The target is the phosphocarrier protein HPr from the Terrabacteria group: MRVETIIKHEIGLHARPAAMFVQSASKYQADICVTYNGKEANGKSLLSVLGLGITKNAPITIHAVGQDSQAALQELQALIDGNFGE

The starting binder is a nanobody of 120 residues: EVQLVESGGGLVQPGGSLRLSCTTSTSLSNLLLLGWYRQAPGKQRELVASITIRGTILYADSMKGRFTISRDNARNTVFLEMNNLTTEDTAVYYCNALRLVSPLNIESYWGQGTQVTVSS

Modelled complex:
């Protein structure tokens, strides 16, 4: 299961936005993977996510596989749409 | 604490329609997401539809085309319009909301549920 979305935060998916993303993803049983510019990262690993170098206005894909994958993608999309509370 | 109150459930014949409402105790702009779940007897609670603060909508595949989620921000209300109902849609329908309480804390809130029964 997958969603395509755009990171609109001024610093991209780094620092606090990245930590918030990883914590939200980590609540779910599903395997979560983030893809950007042909690179993949474990969505539950802060270092892996930071390594993607996701900047403002970056199009990304979030993949989830598992019994709660729909709930995981739903929460992650909502967090991104809420601009990480900013 | 966010309170959610569902209404609009009831008994309807197969092929019929119902509109569910969920009123929240806070502005919808304070919530990351609002959604509808349902639970039939003996089954796990399943997503029906959700809508994010920016208006991104997700439907469960089995509900696609028959159910519509919408909201009225002025009335702090989210709706589920259900058409062409079958007996398999009989369930308790729950309103759900996600709120970002702090940067690392997203809380989930649930209403008491409203019964939908599809029977001739």
């Amino acid at each position: 299961m997958r969603v395509e979305t755009i990171i609109k935060h001024e610093i991209g998916l780094h620092a606090r936005p990245a930590a918030m993303f990883v914590q939200s993803a980590s609540k779910y049983q599903a395997d979560i993977c983030v893809t950007y510019n042909g690179k993949e990262a474990n969505g539950k690993s802060l270092l892996s996510v930071l390594g993607l170098g996701i900047t403002k206005n970056a199009p990304i894909t979030i993949h989830a596989v598992g019994q709660d994958s729909q709930a995981a993608l739903q929460e992650l999309q909502a967090l991104i749409d809420g601009n990480f509370g900013e | 604490e966010v309170q959610l109150v569902e209404s609009g459930g009831g008994l309807v014949q197969p092929g019929g329609s119902l509109r569910l409402s969920c009123t929240t105790s806070t502005s919808l702009s304070n919530l990351l997401l609002l959604g509808w779940y349902r639970q039939a007897p003996g089954k796990q609670r399943e997503l029906v539809a959700s809508i994010t603060i920016r208006g991104t909508i997700l439907y469960a595949d089995s509900m696609k085309g028959r159910f519509t989620i919408s909201r009225d921000n002025a009335r702090n209300t989210v709706f589920l319009e259900m058409n062409n109902l079958t007996t398999e849609d009989t369930a308790v329908y729950y309103c759900n909301a996600l709120r970002l309480v702090s940067p690392l804390n997203i809380e989930s809130y649930w209403g008491q549920g409203t019964q939908v029964t599809v029977s001739s």

The site is largely helical. The nanobody's CDR1, CDR2 and framework lie against the HPr helix bearing Q70, Q74, Q77, A78 and D81, while CDR3 reaches past target E75 to R16, M20 and Q23 on another helix. Residues are numbered sequentially along each chain, not by an antibody scheme, and every change is in the binder. All structures and effects described here come from computation, and none has been measured. Each mutant is compared with its parent, the best design up to that point.

The first mutant combines L32I, L58Q, Y59D and L98D. In the parent, L58 rests on target M1 and L98 on target E75, while L32 and Y59 only graze HPr. Predicted affinity is far lower, and no reliable binding mode emerges. Making two contacting leucines polar may be responsible, particularly as D98 would bring a negative charge close to target E75.

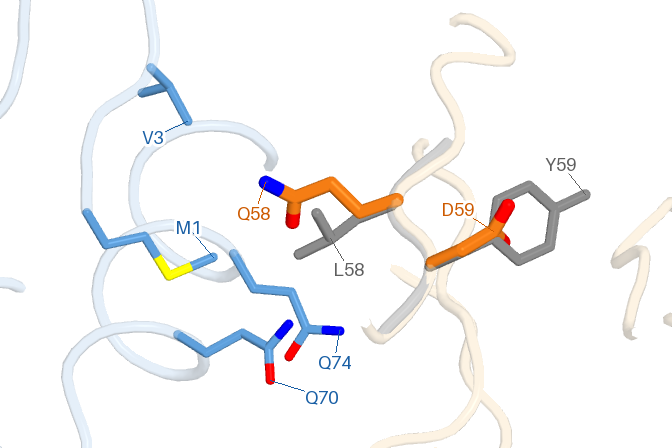
L58Q and Y59D, overlaid on the parent's pose near target M1, V3, Q70 and Q74, with old side chains in gray, new ones in orange and target residues in blue. In every panel, a dashed line is a polar contact in that particular model; the text goes by what most predictions agree on, which may be fewer bonds.

L100I and E107K both fall in CDR3, where L100 touches target M20 and E107 has no lasting partner. Predicted affinity is essentially unchanged, and the parent is retained. I100 keeps the contact and also reaches target F84, but gains elsewhere come with losses, including the hydrogen bond from binder Y37 to target Q74. The differences appear to cancel.

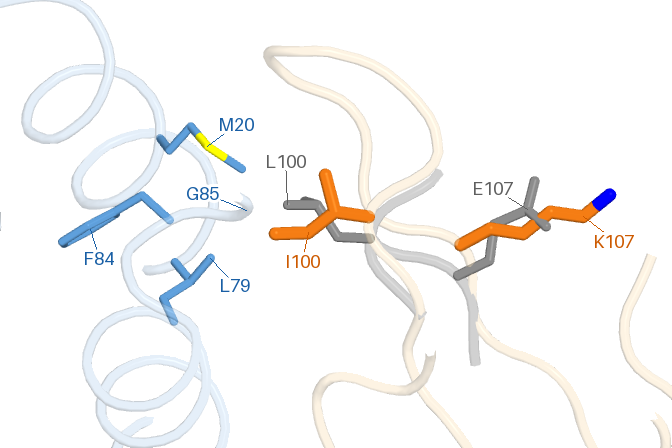
L100I and E107K, with target M20, L79, F84 and G85.

The next mutant carries L33F, T52A, R54N and L58M. L33 lies against target Q74 and A78, and L58 against target M1. T52 hydrogen-bonds to target D81, with which R54 forms a salt bridge. The set is computed to be highly unfavorable. The nanobody can no longer be placed with confidence, plausibly because two polar partners of the same carboxylate are replaced at once, although the bulk of F33 could also contribute.

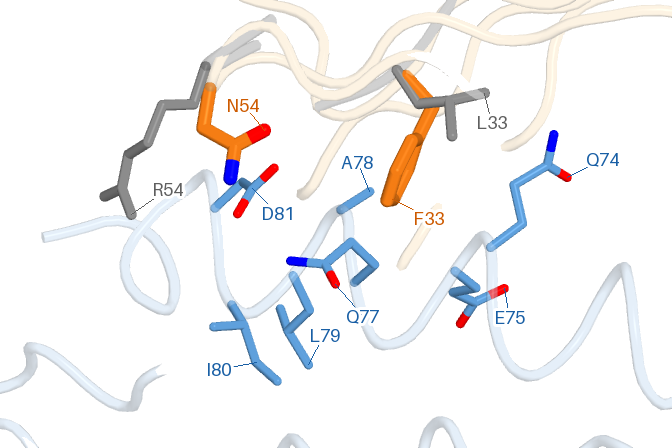
R54N and L33F, overlaid on the parent's pose along the target stretch that includes Q74, A78 and D81.

T52L is paired with I106F. Besides its hydrogen bond, T52 fits against target Q77, A78 and D81, and I106 in CDR3 contacts target E75. This mutant is predicted to bind much more weakly and has no well-defined pose. Both side chains grow and one loses a hydroxyl group, so crowding and lost hydrogen bonding are both possible causes.

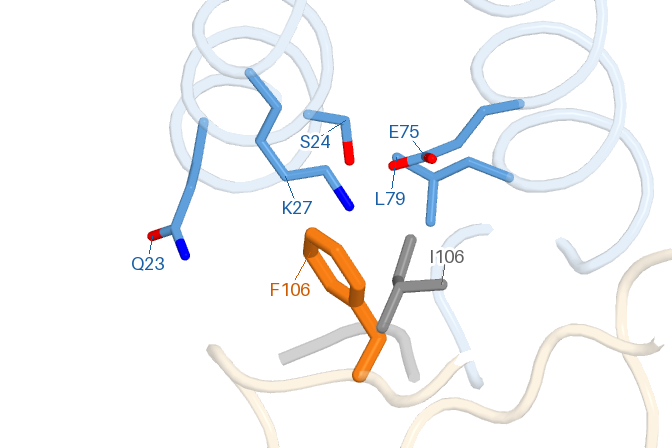
I106F, overlaid on the parent's pose among target Q23, S24, K27, E75 and L79.

Y59N and P103N replace a tyrosine that brushes target Q70 and a CDR3 proline that sits on target R16 and M20. Together they are predicted to destabilize the complex severely. The model is too uncertain to show new contacts. Proline restricts the backbone, so its removal may loosen the loop, but the tyrosine's share is unknown.

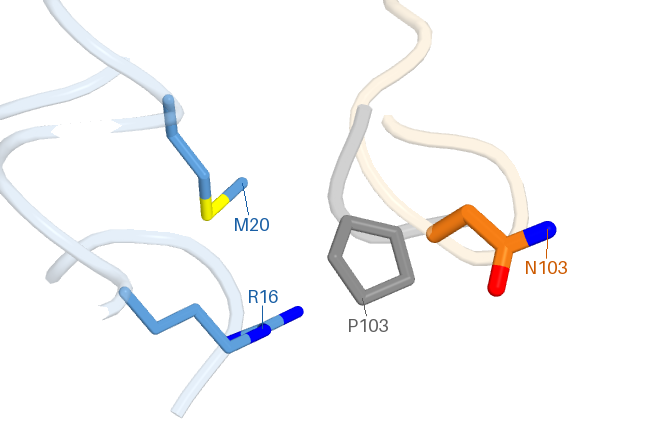
P103N, with target R16 and M20.

T52R alters only the CDR2 threonine that meets target Q77, A78 and D81. Predicted affinity falls steeply, and no dependable pose remains. Although arginine could in principle pair with the aspartate, this position seems to need a short side chain with a hydrogen-bonding group close to the backbone. That requirement would also fit the mutants containing A52 and L52.

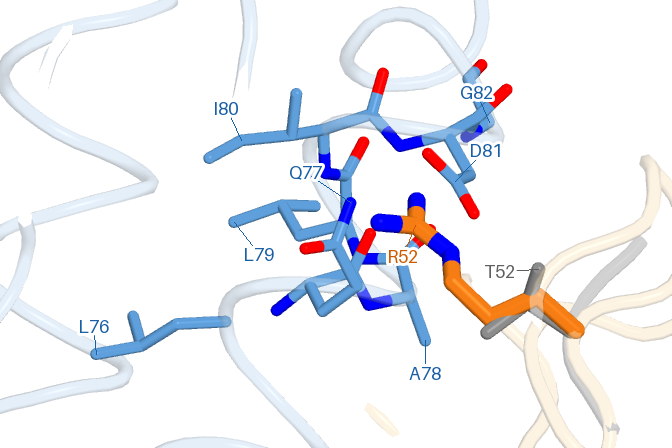
T52R, overlaid on the parent's pose beside target residues L76 to G82.

S108R lengthens a CDR3 residue that makes no consistent contact with HPr. The mutant is predicted to bind more tightly and becomes the parent. R108 hydrogen-bonds to target Y28 and Q74 and to the backbone of target A71. Binder L47 and I106 gain backbone hydrogen bonds to target Q70 and K27, respectively, while binder S50 loses its bond to target Q74. The likely advantage is reach: arginine carries several hydrogen-bond donors across a gap that serine cannot span.

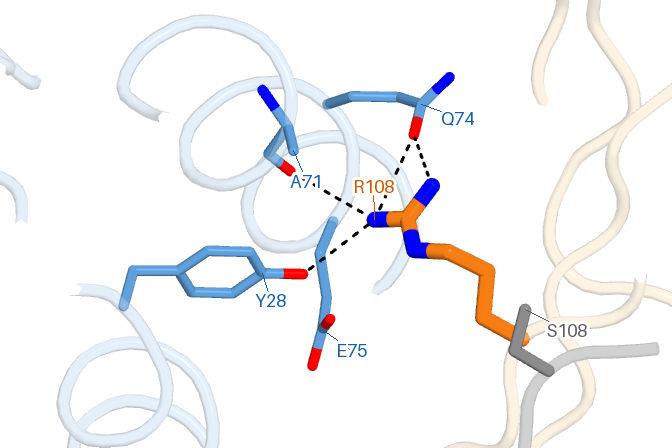
S108R, with target Y28, A71, Q74 and E75.

On this parent, T56I replaces the other CDR2 threonine that hydrogen-bonds to target D81. The change is computed to be about neutral and is not kept. I56 lies against target Q77 and D81, and a backbone hydrogen bond appears between binder R54 and that aspartate. These contacts may compensate for the missing hydroxyl group.

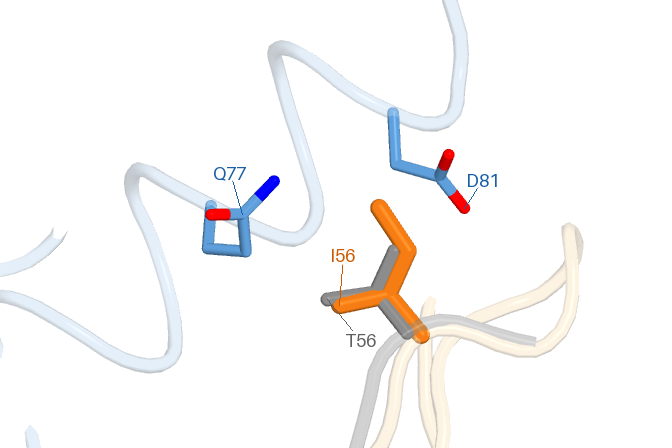
T56I, with target Q77 and D81.

T56V removes the same hydroxyl group, now in company with L58V, which shortens a leucine that has no persistent target contact in this parent. Predicted affinity is lower. V56 touches only target D81, V58 finds no partner, and binder P103 loses contact with target M20. Valine may be too small to repay the lost hydrogen bond through packing as isoleucine seems to, although a cost at position 58 cannot be excluded.

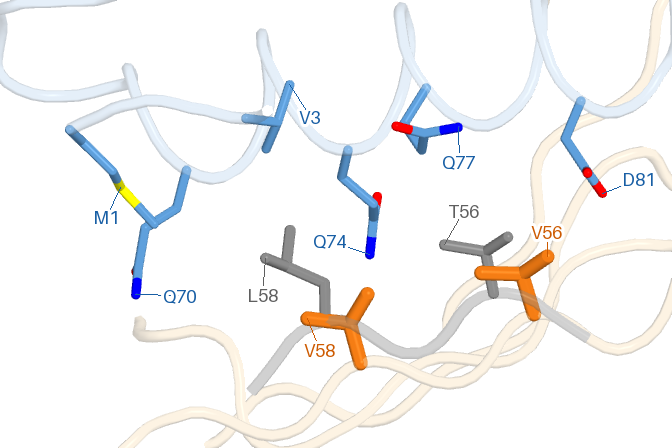
T56V and L58V, with target M1, V3, Q70, Q74, Q77 and D81.

Another mutant joins L58V to S50R, P103K and R108P. S50 touches target Q74, P103 touches target R16 and M20, and R108 bonds to target Y28, A71 and Q74. The combination is predicted to destabilize the complex greatly, leaving its geometry unresolved. Proline cannot supply the hydrogen bonds of R108, and K103 would lie near the like charge of target R16. Either could contribute.

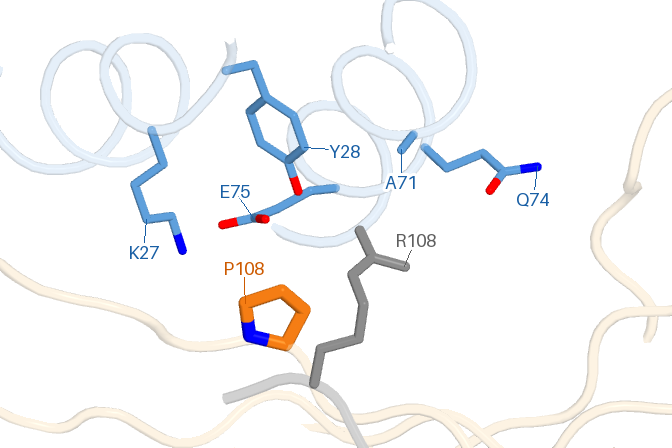
R108P, with target K27, Y28, A71, Q74 and E75.

N105E places a negative charge at a CDR3 position with no regular partner on HPr. This mutant is predicted to bind more weakly. E105 makes no steady contact either, but binder P103 parts from target R16 and M20, and binder L104 trades its packing against target Q23 for a backbone hydrogen bond. The effect therefore seems indirect, perhaps acting through the shape of the loop.

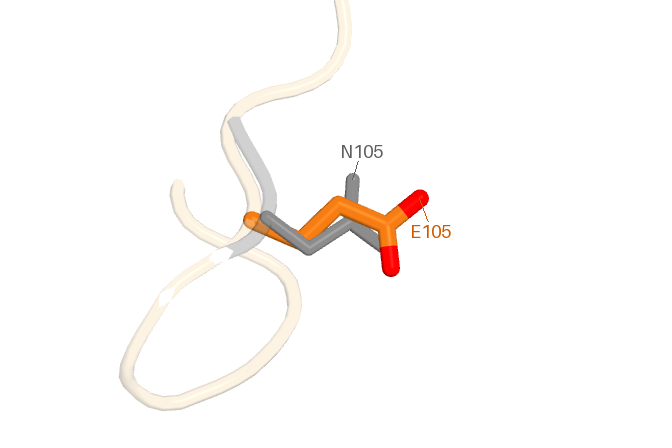
N105E, with no target residue near enough to be drawn.

L33V and N96D converge on target Q74. L33 packs against it and against target A78, whereas N96 only just reaches it. The pair is computed to be favorable and is carried forward alongside R108. V33 preserves both of the leucine's contacts, and D96 forms a hydrogen bond to the glutamine. A carboxylate is a good acceptor for an amide, and the smaller valine may give it room, but neither change is tested alone.

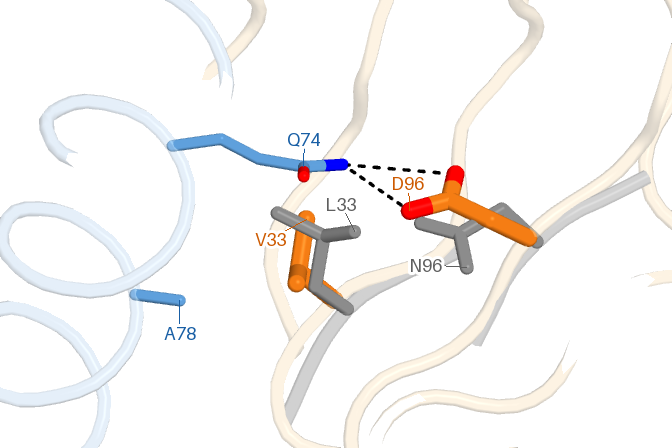
L33V and N96D, with target Q74 and A78.

S50R, G55I, P103M and I106V are then introduced together. S50 contacts target Q74, G55 skims target D81, and P103 rests on target M20. I106 lies against target E75 and L79, with its backbone bonded to target K27. Predicted affinity is much lower, and no convincing arrangement of the complex is found. Both mutants containing R50 behave this way, which suggests crowding beside target Q74, though each carries other changes that could account for it.

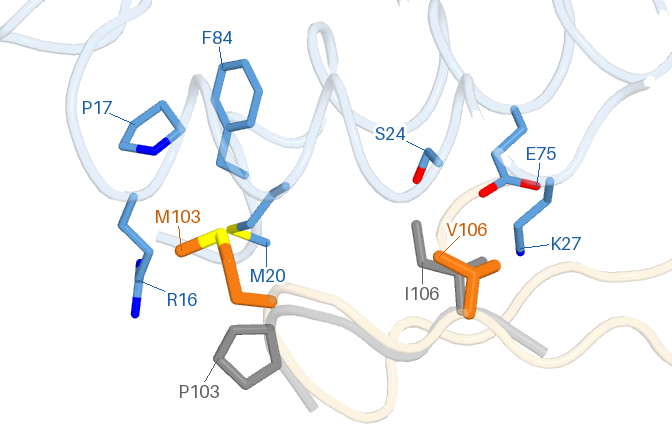
I106V and P103M, overlaid on the parent's pose near target R16, M20, K27 and E75.

L100Q, which makes polar a residue lying on target M20, is combined with N105E at the noncontacting loop position. The mutant is predicted to bind far more weakly. Q100 makes only glancing contact with target M20, L79 and G85, E105 remains unpaired, and binder P103 loses its hold on the methionine. A hydrophobic contact appears to be given up with no hydrogen bond in return. Since N105E is computed to be unfavorable by itself in an earlier parent, the loss cannot be assigned to glutamine alone.

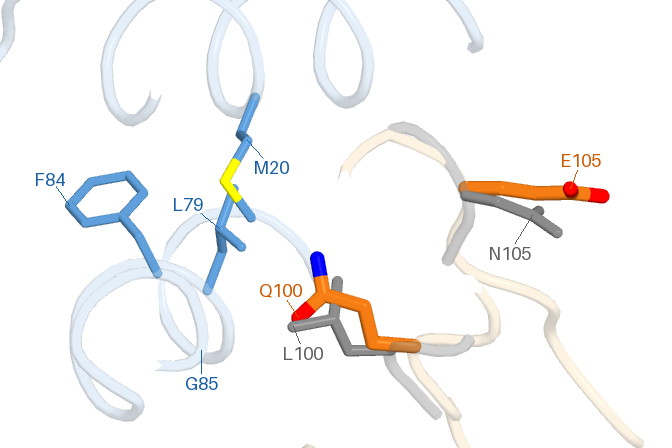
L100Q and N105E, with target M20, L79, F84 and G85.

T52V, D96S, L104Y and I106N all alter contacting residues. T52 and D96 hydrogen-bond to target D81 and Q74, respectively, L104 covers target M20 and Q23, and I106 covers target E75 and L79. These changes are computed to be strongly unfavorable, and the resulting pose is unreliable. Valine matches threonine in shape but lacks its hydroxyl group, which again points to the bond from position 52, although the CDR3 changes could matter as much.

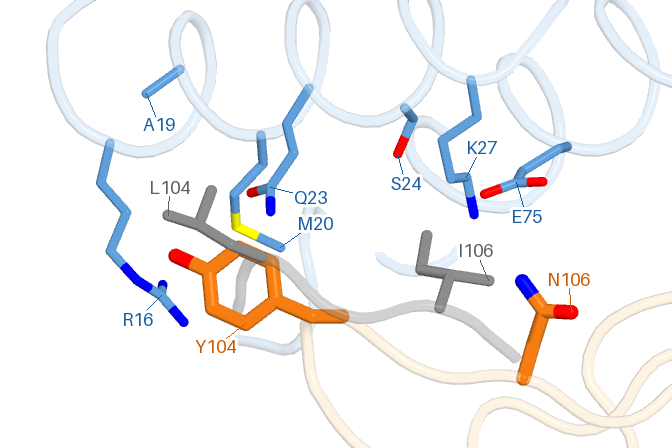
L104Y and I106N, with target residues including M20, Q23, K27 and E75.

V33S, I57L, D96N and L100Q make up the next mutant. V33 touches target Q74 and A78, D96 bonds to that glutamine, L100 lies on target M20, and I57 has no stable contact. Predicted affinity is higher, and this mutant becomes the parent. S33 now hydrogen-bonds to target Q74, as does the restored N96, and binder L58 and L98 close in on the same residue. Q100 bonds to the backbone of target G85, L57 makes no lasting contact, and P103 leaves target M20. The added hydrogen bonds probably outweigh the lost packing, though no single change can be credited. Here, with N105 intact and other changes present, Q100 finds a bond that it lacks in the earlier mutant.

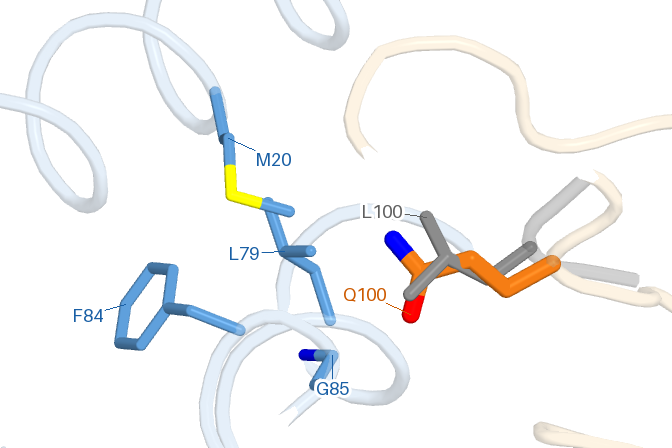
L100Q, with target M20, L79, F84 and G85.

T52I and L58F both enlarge CDR2 side chains. T52 bonds to target D81 and also touches target Q77 and A78, while L58 now rests on target M1, V3, L73 and Q74. The pair is predicted to destabilize the complex by a wide margin. I52 keeps the threonine's packing without its hydrogen bond, F58 exchanges target M1 for Q77, and binder Y37 loses its bond to target Q74. Nonpolar contact apparently cannot replace these polar interactions, in keeping with every other mutant at position 52.

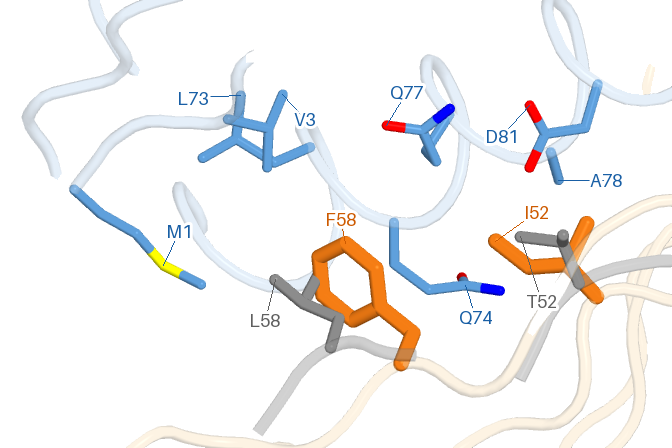
L58F and T52I, with target M1, V3, L73, Q74, Q77, A78 and D81.

The best design thus differs from the start by L33S, I57L, L100Q and S108R, with position 96 back at asparagine. Its interface is modelled with confidence, and it is predicted to bind far more tightly than the starting nanobody.

Its sequence is: EVQLVESGGGLVQPGGSLRLSCTTSTSLSNLLSLGWYRQAPGKQRELVASITIRGTLLYADSMKGRFTISRDNARNTVFLEMNNLTTEDTAVYYCNALRQVSPLNIERYWGQGTQVTVSS

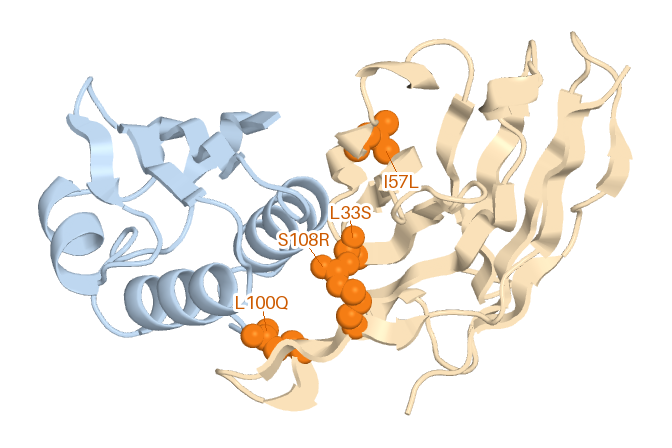
The whole final complex, with HPr in pale blue, the nanobody in pale orange and the side chains that differ from the start as orange spheres.

The predictions favor a binder that supplies hydrogen bonds to two polar residues on one HPr helix. Target Q74 is met by binder S33, Y37, N96 and R108, with aspartate also able to bond from position 96. The long arginine additionally reaches target Y28 and the backbone of A71, and it is the only gain traced to a single change. Target D81 is met by binder T52 and T56, with R54 packed alongside. Position 52 appears to need a small side chain bearing a hydroxyl group, whereas position 56 tolerates isoleucine.

Around these polar centers, the favored design uses aliphatic side chains: L58 on target M1, V3 and L73, L98 and I106 on target E75, and L104 on target M20 and Q23. Position 100 accepts leucine or isoleucine against target M20, or glutamine when it can bond to the backbone of target G85. The predictions argue most directly against arginine at 52 and glutamate at 105. On the weaker evidence of combined changes, they also discourage other replacements of T52, arginine at 50, and substitution of L58, P103 or I106.